Q: A glutamate sits on a target helix between another glutamate and an isoleucine, facing a nanobody. The target is a DUF4296 domain-containing protein from Flavobacterium, possibly just one domain of it.

Target sequence: MKKIFAFVVLFFAFTMNSFAQQEEVREEIALLAKSDAKEITEYLELGDTELSDFYRLFYYKHDELSKSTNEERKAVISKSVKASIEASITPDKLKKLNTNPKLFKKLTH

Starting nanobody: DVQLQASGGGSVQAGGSLRLSCVASQNISSLFSMGWYRQVPGSQRERVALIAGDVIYYAGSVEGRFTISRDNAKNSIYLQMNNLKPEDSAVYYCRALRGKIYWGQGTQVTVSS

Co-folded model of the target and the binder:
Amino acid sequence: MKKIFAFVVLFFAFTMNSFAQQEEVREEIALLAKSDAKEITEYLELGDTELSDFYRLFYYKHDELSKSTNEERKAVISKSVKASIEASITPDKLKKLNTNPKLFKKLTH
Amino acid sequence: DVQLQASGGGSVQAGGSLRLSCVASQNISSLFSMGWYRQVPGSQRERVALIAGDVIYYAGSVEGRFTISRDNAKNSIYLQMNNLKPEDSAVYYCRALRGKIYWGQGTQVTVSS
Repeated sequence: MKKIFAFVVLFFAFTMNSFAQQEEVREEIALLAKSDAKEITEYLELGDTELSDFYRLFYYKHDELSKSTNEERKAVISKSVKASIEASITPDKLKKLNTNPKLFKKLTH
Repeated sequence: DVQLQASGGGSVQAGGSLRLSCVASQNISSLFSMGWYRQVPGSQRERVALIAGDVIYYAGSVEGRFTISRDNAKNSIYLQMNNLKPEDSAVYYCRALRGKIYWGQGTQVTVSS
């Protein structure tokens, strides 16, 4: 009885600690994604729909980068994010973004 | 595994300054993020500052007073803490994220009235 109870308690303690770490990582990714989404939408003078769409894109970026351990995968992620930005804004907004290569690099890396 | 060594804690009077350092065992440019967390006994650990790439985050309670910085050549991050208040007293932990979370040993910061 005591050995079975201790095993169950240890199992639940282990699974709860794993969930707490996952939640902390998700909160961090969300904070970073919000920062990127706010920055691009303020710079390009975009609206709430674009803010929401860019939040999801940058969540993908930071989430994938947080799991990546090699430079080739990071480069693929960066290229994918850049293509998604270019496809989701008008040509005049893209021209404006290209005049700020420091910001554009920050957003894609 | 990433090993983190935090240092720079100590005792200061309110209004004083301290600078924390954290040295990583791996090239910090390969880490997704690094940051500083703090904990008071009996409370949950709280996020103080993060740096990931060029993105920086601060908790509202420290914004404008604390500055996180990174020196890739020394594999280090720093926390410059200015205008310290008694409520800043805590054990400060360095943290890194690369696939999973890695914690350093804590360094005590004590701010007296």

How should I read the steps?

A: All structures and outcomes here are computed, not measured. Each step is made on the running best and compared with it. Replacements are always in the binder, and numbering is sequential along each chain, not by an antibody scheme.

Q: What does D54S in CDR2 do?

A: Predicted binding stays about the same. Aspartate and serine both rest against target K106, so the negative charge seems to add little. The starting design remains the running best.

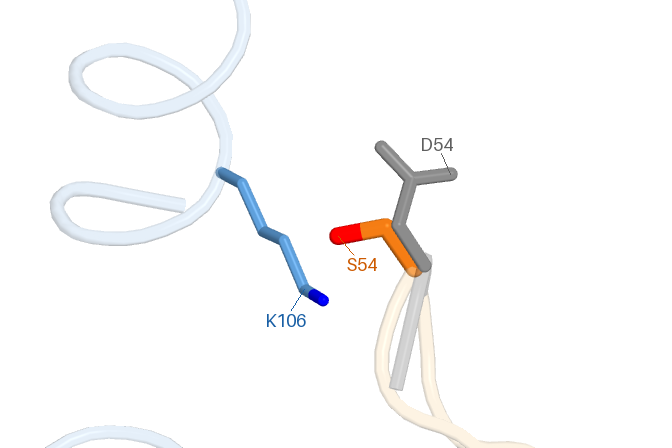
D54S beside target K106, with the old side chain gray, the new one orange and target residues blue. These views use one predicted model apiece and draw its polar contacts as dashes; only those that persist from model to model count as bonds in the text.

Q: And R95Y in CDR3?

A: The modelled interaction gets stronger, and Y95 is carried forward. Arginine forms salt bridges with target E24 and E28, whereas tyrosine lies against E28 and hydrogen-bonds to it. Binder R47 now pairs with E28, which may offset the lost charge.

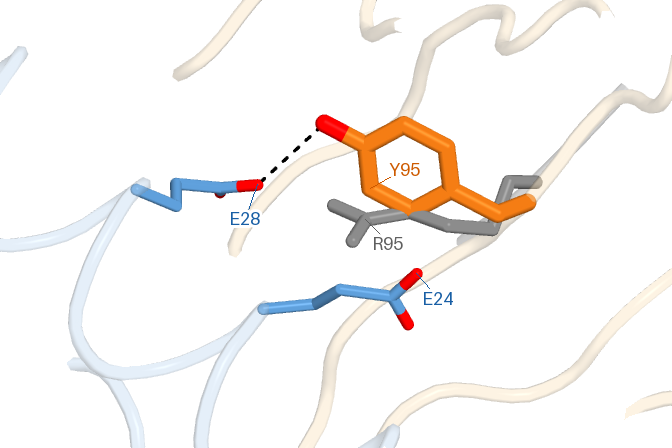
R95Y with target E24 and E28.

Q: What about F32T in CDR1?

A: It is predicted to impair binding severely. Phenylalanine nestles among target I29, L32, H62, L65 and S66, while threonine reaches only S66. This largely hydrophobic patch probably needs a bigger side chain.

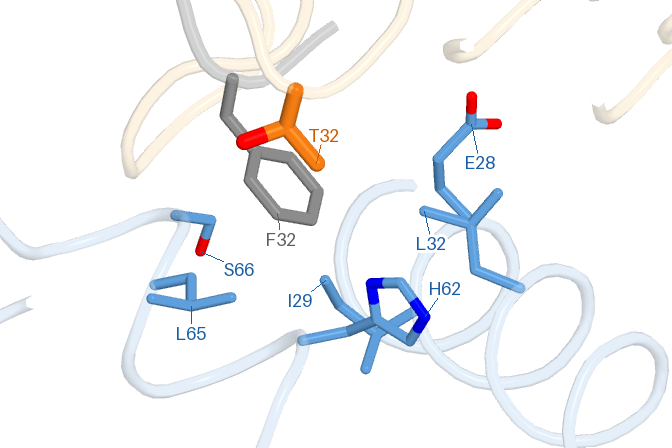
F32T near target I29, L32, H62, L65 and S66.

Q: How does V55Y in CDR2 fare?

A: It is predicted to improve binding and joins the running best. Valine touches only target L32. Tyrosine keeps that contact, extends to H62 and K106, and hydrogen-bonds to D36, so the extra reach likely helps.

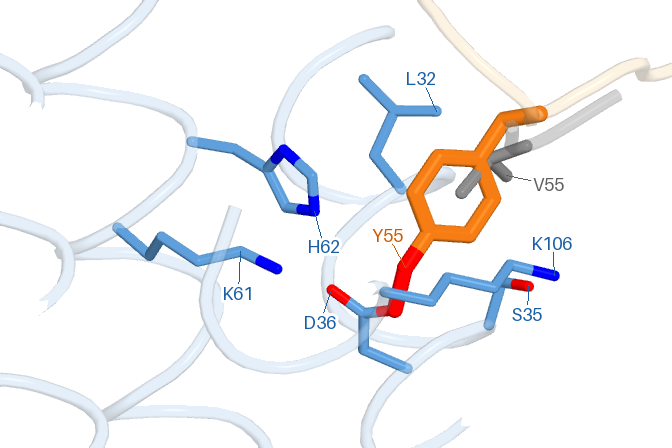
V55Y with target L32, D36, H62 and K106.

Q: Next is I101V in CDR3.

A: The modelled interaction gets weaker, so isoleucine stays. It lies against target E24 and V25, while the shorter valine meets only Q21, presumably giving up some nonpolar contact.

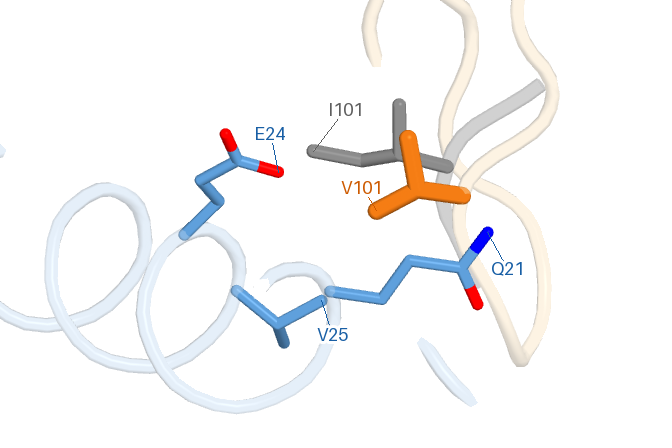
I101V beside target Q21, E24 and V25.

Q: What happens with Y57K in CDR2?

A: Predicted binding falls sharply. Lysine keeps tyrosine's contact with target L31 and adds a salt bridge to E27, but the pose shifts and binder F32 loses target I29, L65 and S66. The ring may help seat the nanobody.

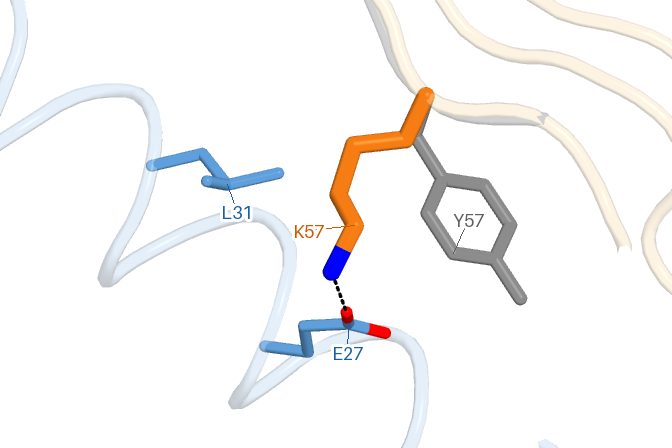
Y57K near target E27 and L31, with the old binder laid onto the new pose.

Q: And Y95F?

A: The modelled interaction gets much weaker. The ring still meets target E28, but without the hydroxyl its hydrogen bond disappears. Binder S33 also loses its bond to E28, and binder R47 its bonds to E24 and E27, suggesting that the hydroxyl steadies a polar network.

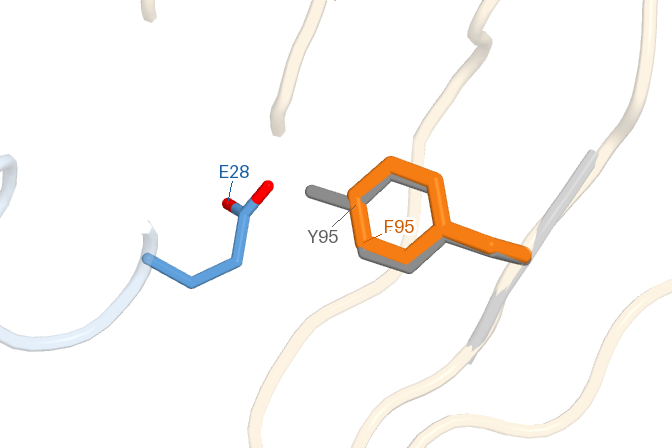
Y95F at target E28, with the old binder laid onto the new pose.

Q: What does G99I in CDR3 do?

A: It is predicted to impair binding greatly. Glycine makes a backbone-to-backbone hydrogen bond with target S66, and with isoleucine the nanobody cannot be placed reliably. So close an approach may leave no room for a side chain.

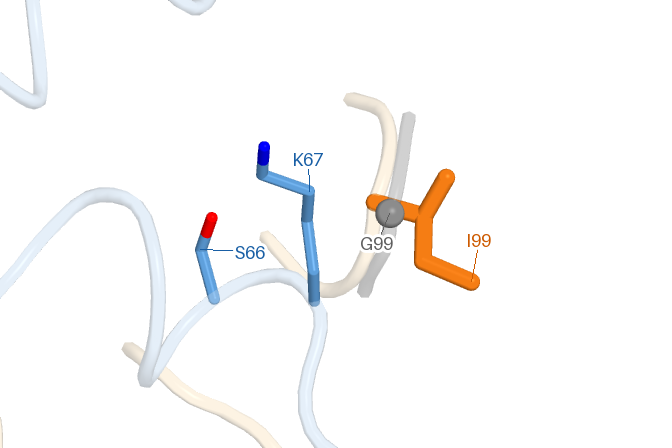
G99I near target S66 and K67.

Q: How about Y55S/R98W/G99S?

A: Together they make the modelled interaction far weaker. Serine 55 only grazes the target surface that tyrosine covers, and serine 99 lacks glycine's bond to target S66. Tryptophan, like arginine, touches target T69. Either loss could matter, but this step cannot separate the replacements.

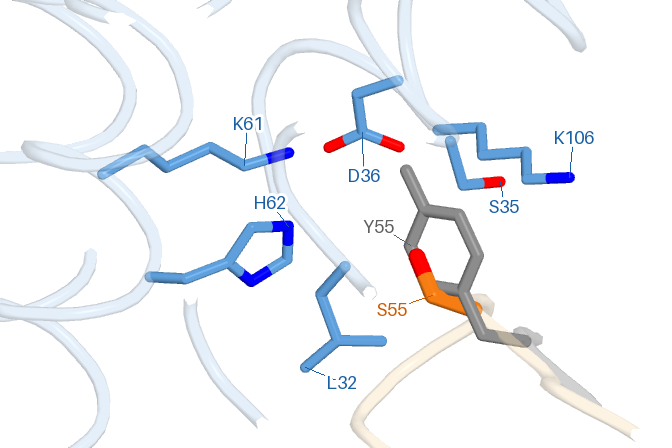
Y55S with target L32, D36, H62 and K106.

Q: And R98F in CDR3?

A: Predicted binding suffers badly. Arginine rests on target T69, whereas phenylalanine merely brushes S66. The pose moves, and binder I101 loses target E24. This position may prefer a side chain with some polar character.

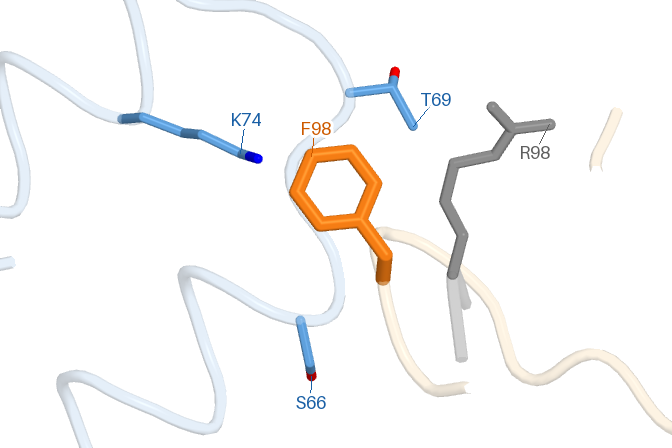
R98F near target S66, T69 and K74.

Q: What comes of S33F/L50Y/I101W?

A: The modelled interaction gets much weaker, with no dependable placement. In the running best, binder S33 hydrogen-bonds to target E28, L50 leans on it, and I101 meets E24 and V25. The larger rings may crowd this helix, though none can be singled out.

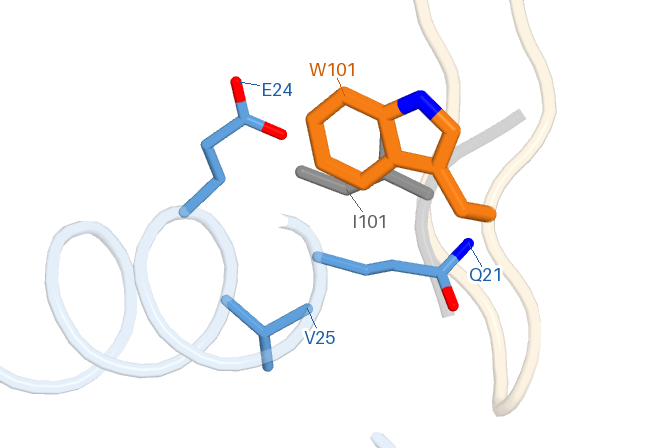
I101W near target Q21, E24 and V25, with the variant laid onto the earlier pose.

Q: And F32D/S33Y/L50F?

A: This set is predicted to impair binding heavily. In a shifted pose, aspartate leaves phenylalanine's patch for a salt bridge with target K74, and tyrosine 33 takes over much of the patch. Positions 33 and 50 both leave target E28, with phenylalanine 50 meeting L32. Refilling the patch apparently does not compensate.

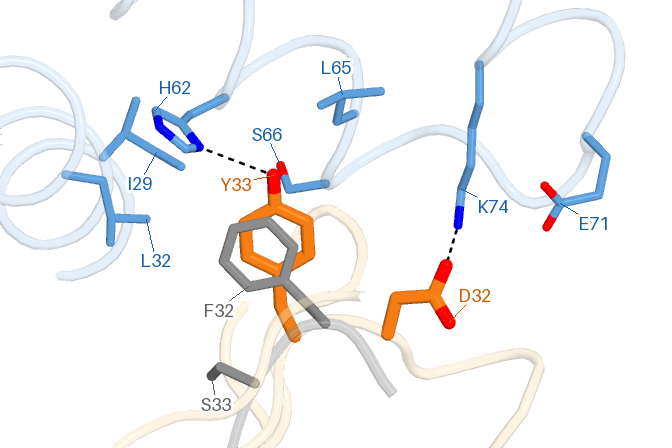
F32D/S33Y with target L32, H62, L65, S66 and K74.

Q: What about F32Y?

A: The modelled interaction weakens. Tyrosine keeps most of phenylalanine's contacts and hydrogen-bonds to target H62, but loses I29. The hydroxyl may stop the ring from settling as deeply.

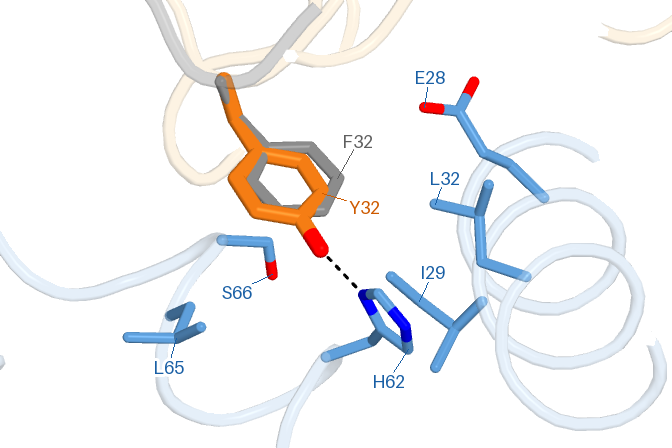
F32Y among target I29, L32, H62, L65 and S66.

Q: How does L97F/R98Q/K100R in CDR3 turn out?

A: It is predicted to impair binding. Phenylalanine adds target E28 and I29 to leucine's V25 and S66, and glutamine trades T69 for hydrogen bonds to the backbone of S66 and S68. Position 100 hardly meets the target either way. These contacts do not explain the decline.

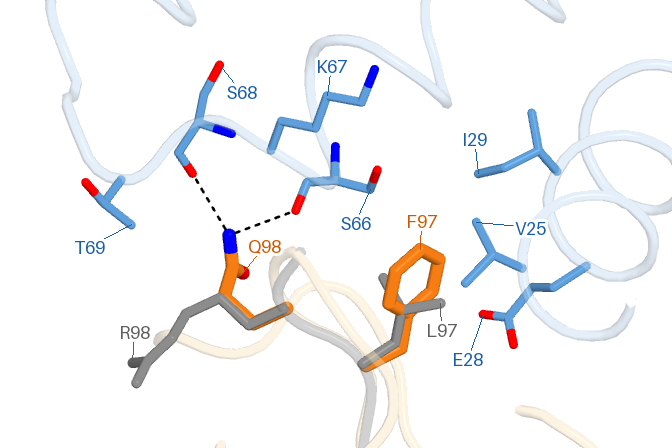
L97F/R98Q with target V25, E28, I29, S66, S68 and T69.

Q: And Y55F/Y57P/G99F?

A: Predicted binding drops steeply, and no trustworthy pose emerges. The replacements remove the hydroxyl that bonds to target D36, the ring against L31 and the glycine beside S66. The loss of glycine fits the earlier steps at 99, but its share is unknown.

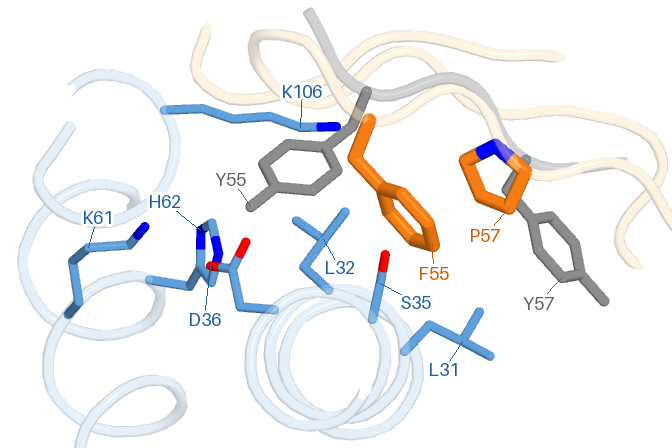
Y55F/Y57P near target L31, L32, D36 and H62, with the variant laid onto the earlier pose.

Q: What about D54S/R98Y/I101V?

A: The modelled interaction gets stronger, and all three enter the running best. Serine hydrogen-bonds to target K106, where aspartate by now has no steady contact. Tyrosine keeps arginine's contact with T69, and valine trades E24 and V25 for Q21. In the framework, binder R45 reaches target E24 and binder W103 bonds to Q21. Earlier, D54S alone is neutral and I101V alone unfavorable, but R98Y is never tried alone, so the gain belongs to the combination.

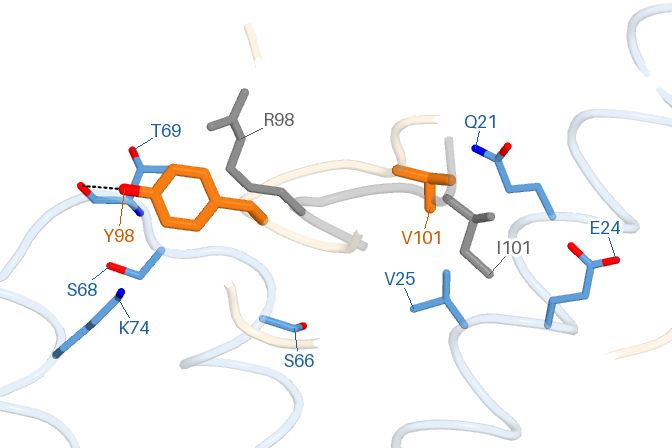
I101V/R98Y with target Q21, E24, V25 and T69.

Q: What does F32T do in this background?

A: Once more, the modelled interaction gets far weaker. Threonine only skims target L65 and S66, leaving phenylalanine's patch largely uncovered, and the new R45 and W103 contacts are lost. F32 stays.

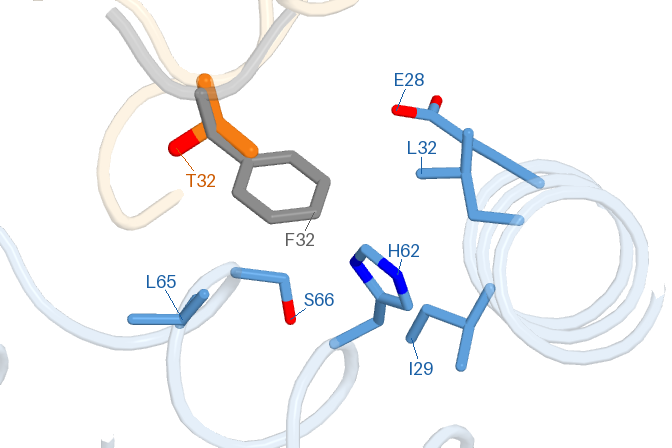
F32T beside target I29, L32, H62, L65 and S66.

Q: Which design is best overall?

A: The one carrying D54S/V55Y/R95Y/R98Y/I101V. It is predicted to bind far better than the start, with a confidently modelled interface.

Final sequence: DVQLQASGGGSVQAGGSLRLSCVASQNISSLFSMGWYRQVPGSQRERVALIAGSYIYYAGSVEGRFTISRDNAKNSIYLQMNNLKPEDSAVYYCYALYGKVYWGQGTQVTVSS

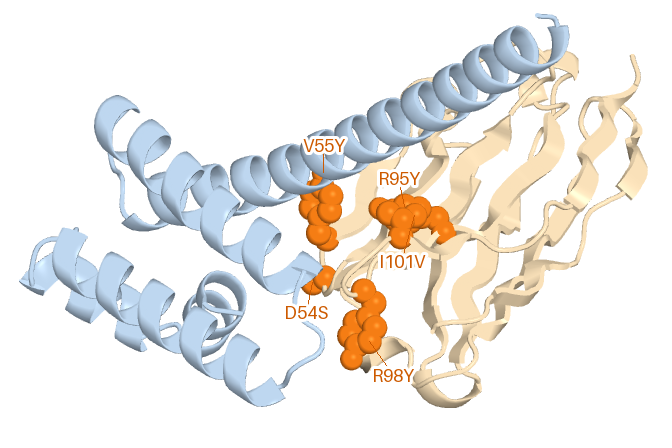
The final complex, with the target pale blue, the binder pale orange and side chains that differ from the start as orange spheres.

Q: So what does this target want from a binder?

A: The predictions favor phenylalanine at binder position 32, against target I29, L32, H62, L65 and S66. At target E28, they favor hydrogen-bond donors, Y95 and the small S33, with framework arginines pairing with E24 and E27 nearby. Tyrosines at 55 and 57 cover target L31 and L32, and glycine at 99 bonds to the backbone of S66. S54, Y98 and V101 are supported only as a set.

They disfavor a small or charged residue at 32, a hydroxyl added at 32 or removed at 95, lysine at 57, phenylalanine at 98 and every side chain tried at 99. Combinations that put rings at 33 and 50 also fare poorly, and new salt bridges do not make up for a displaced pose.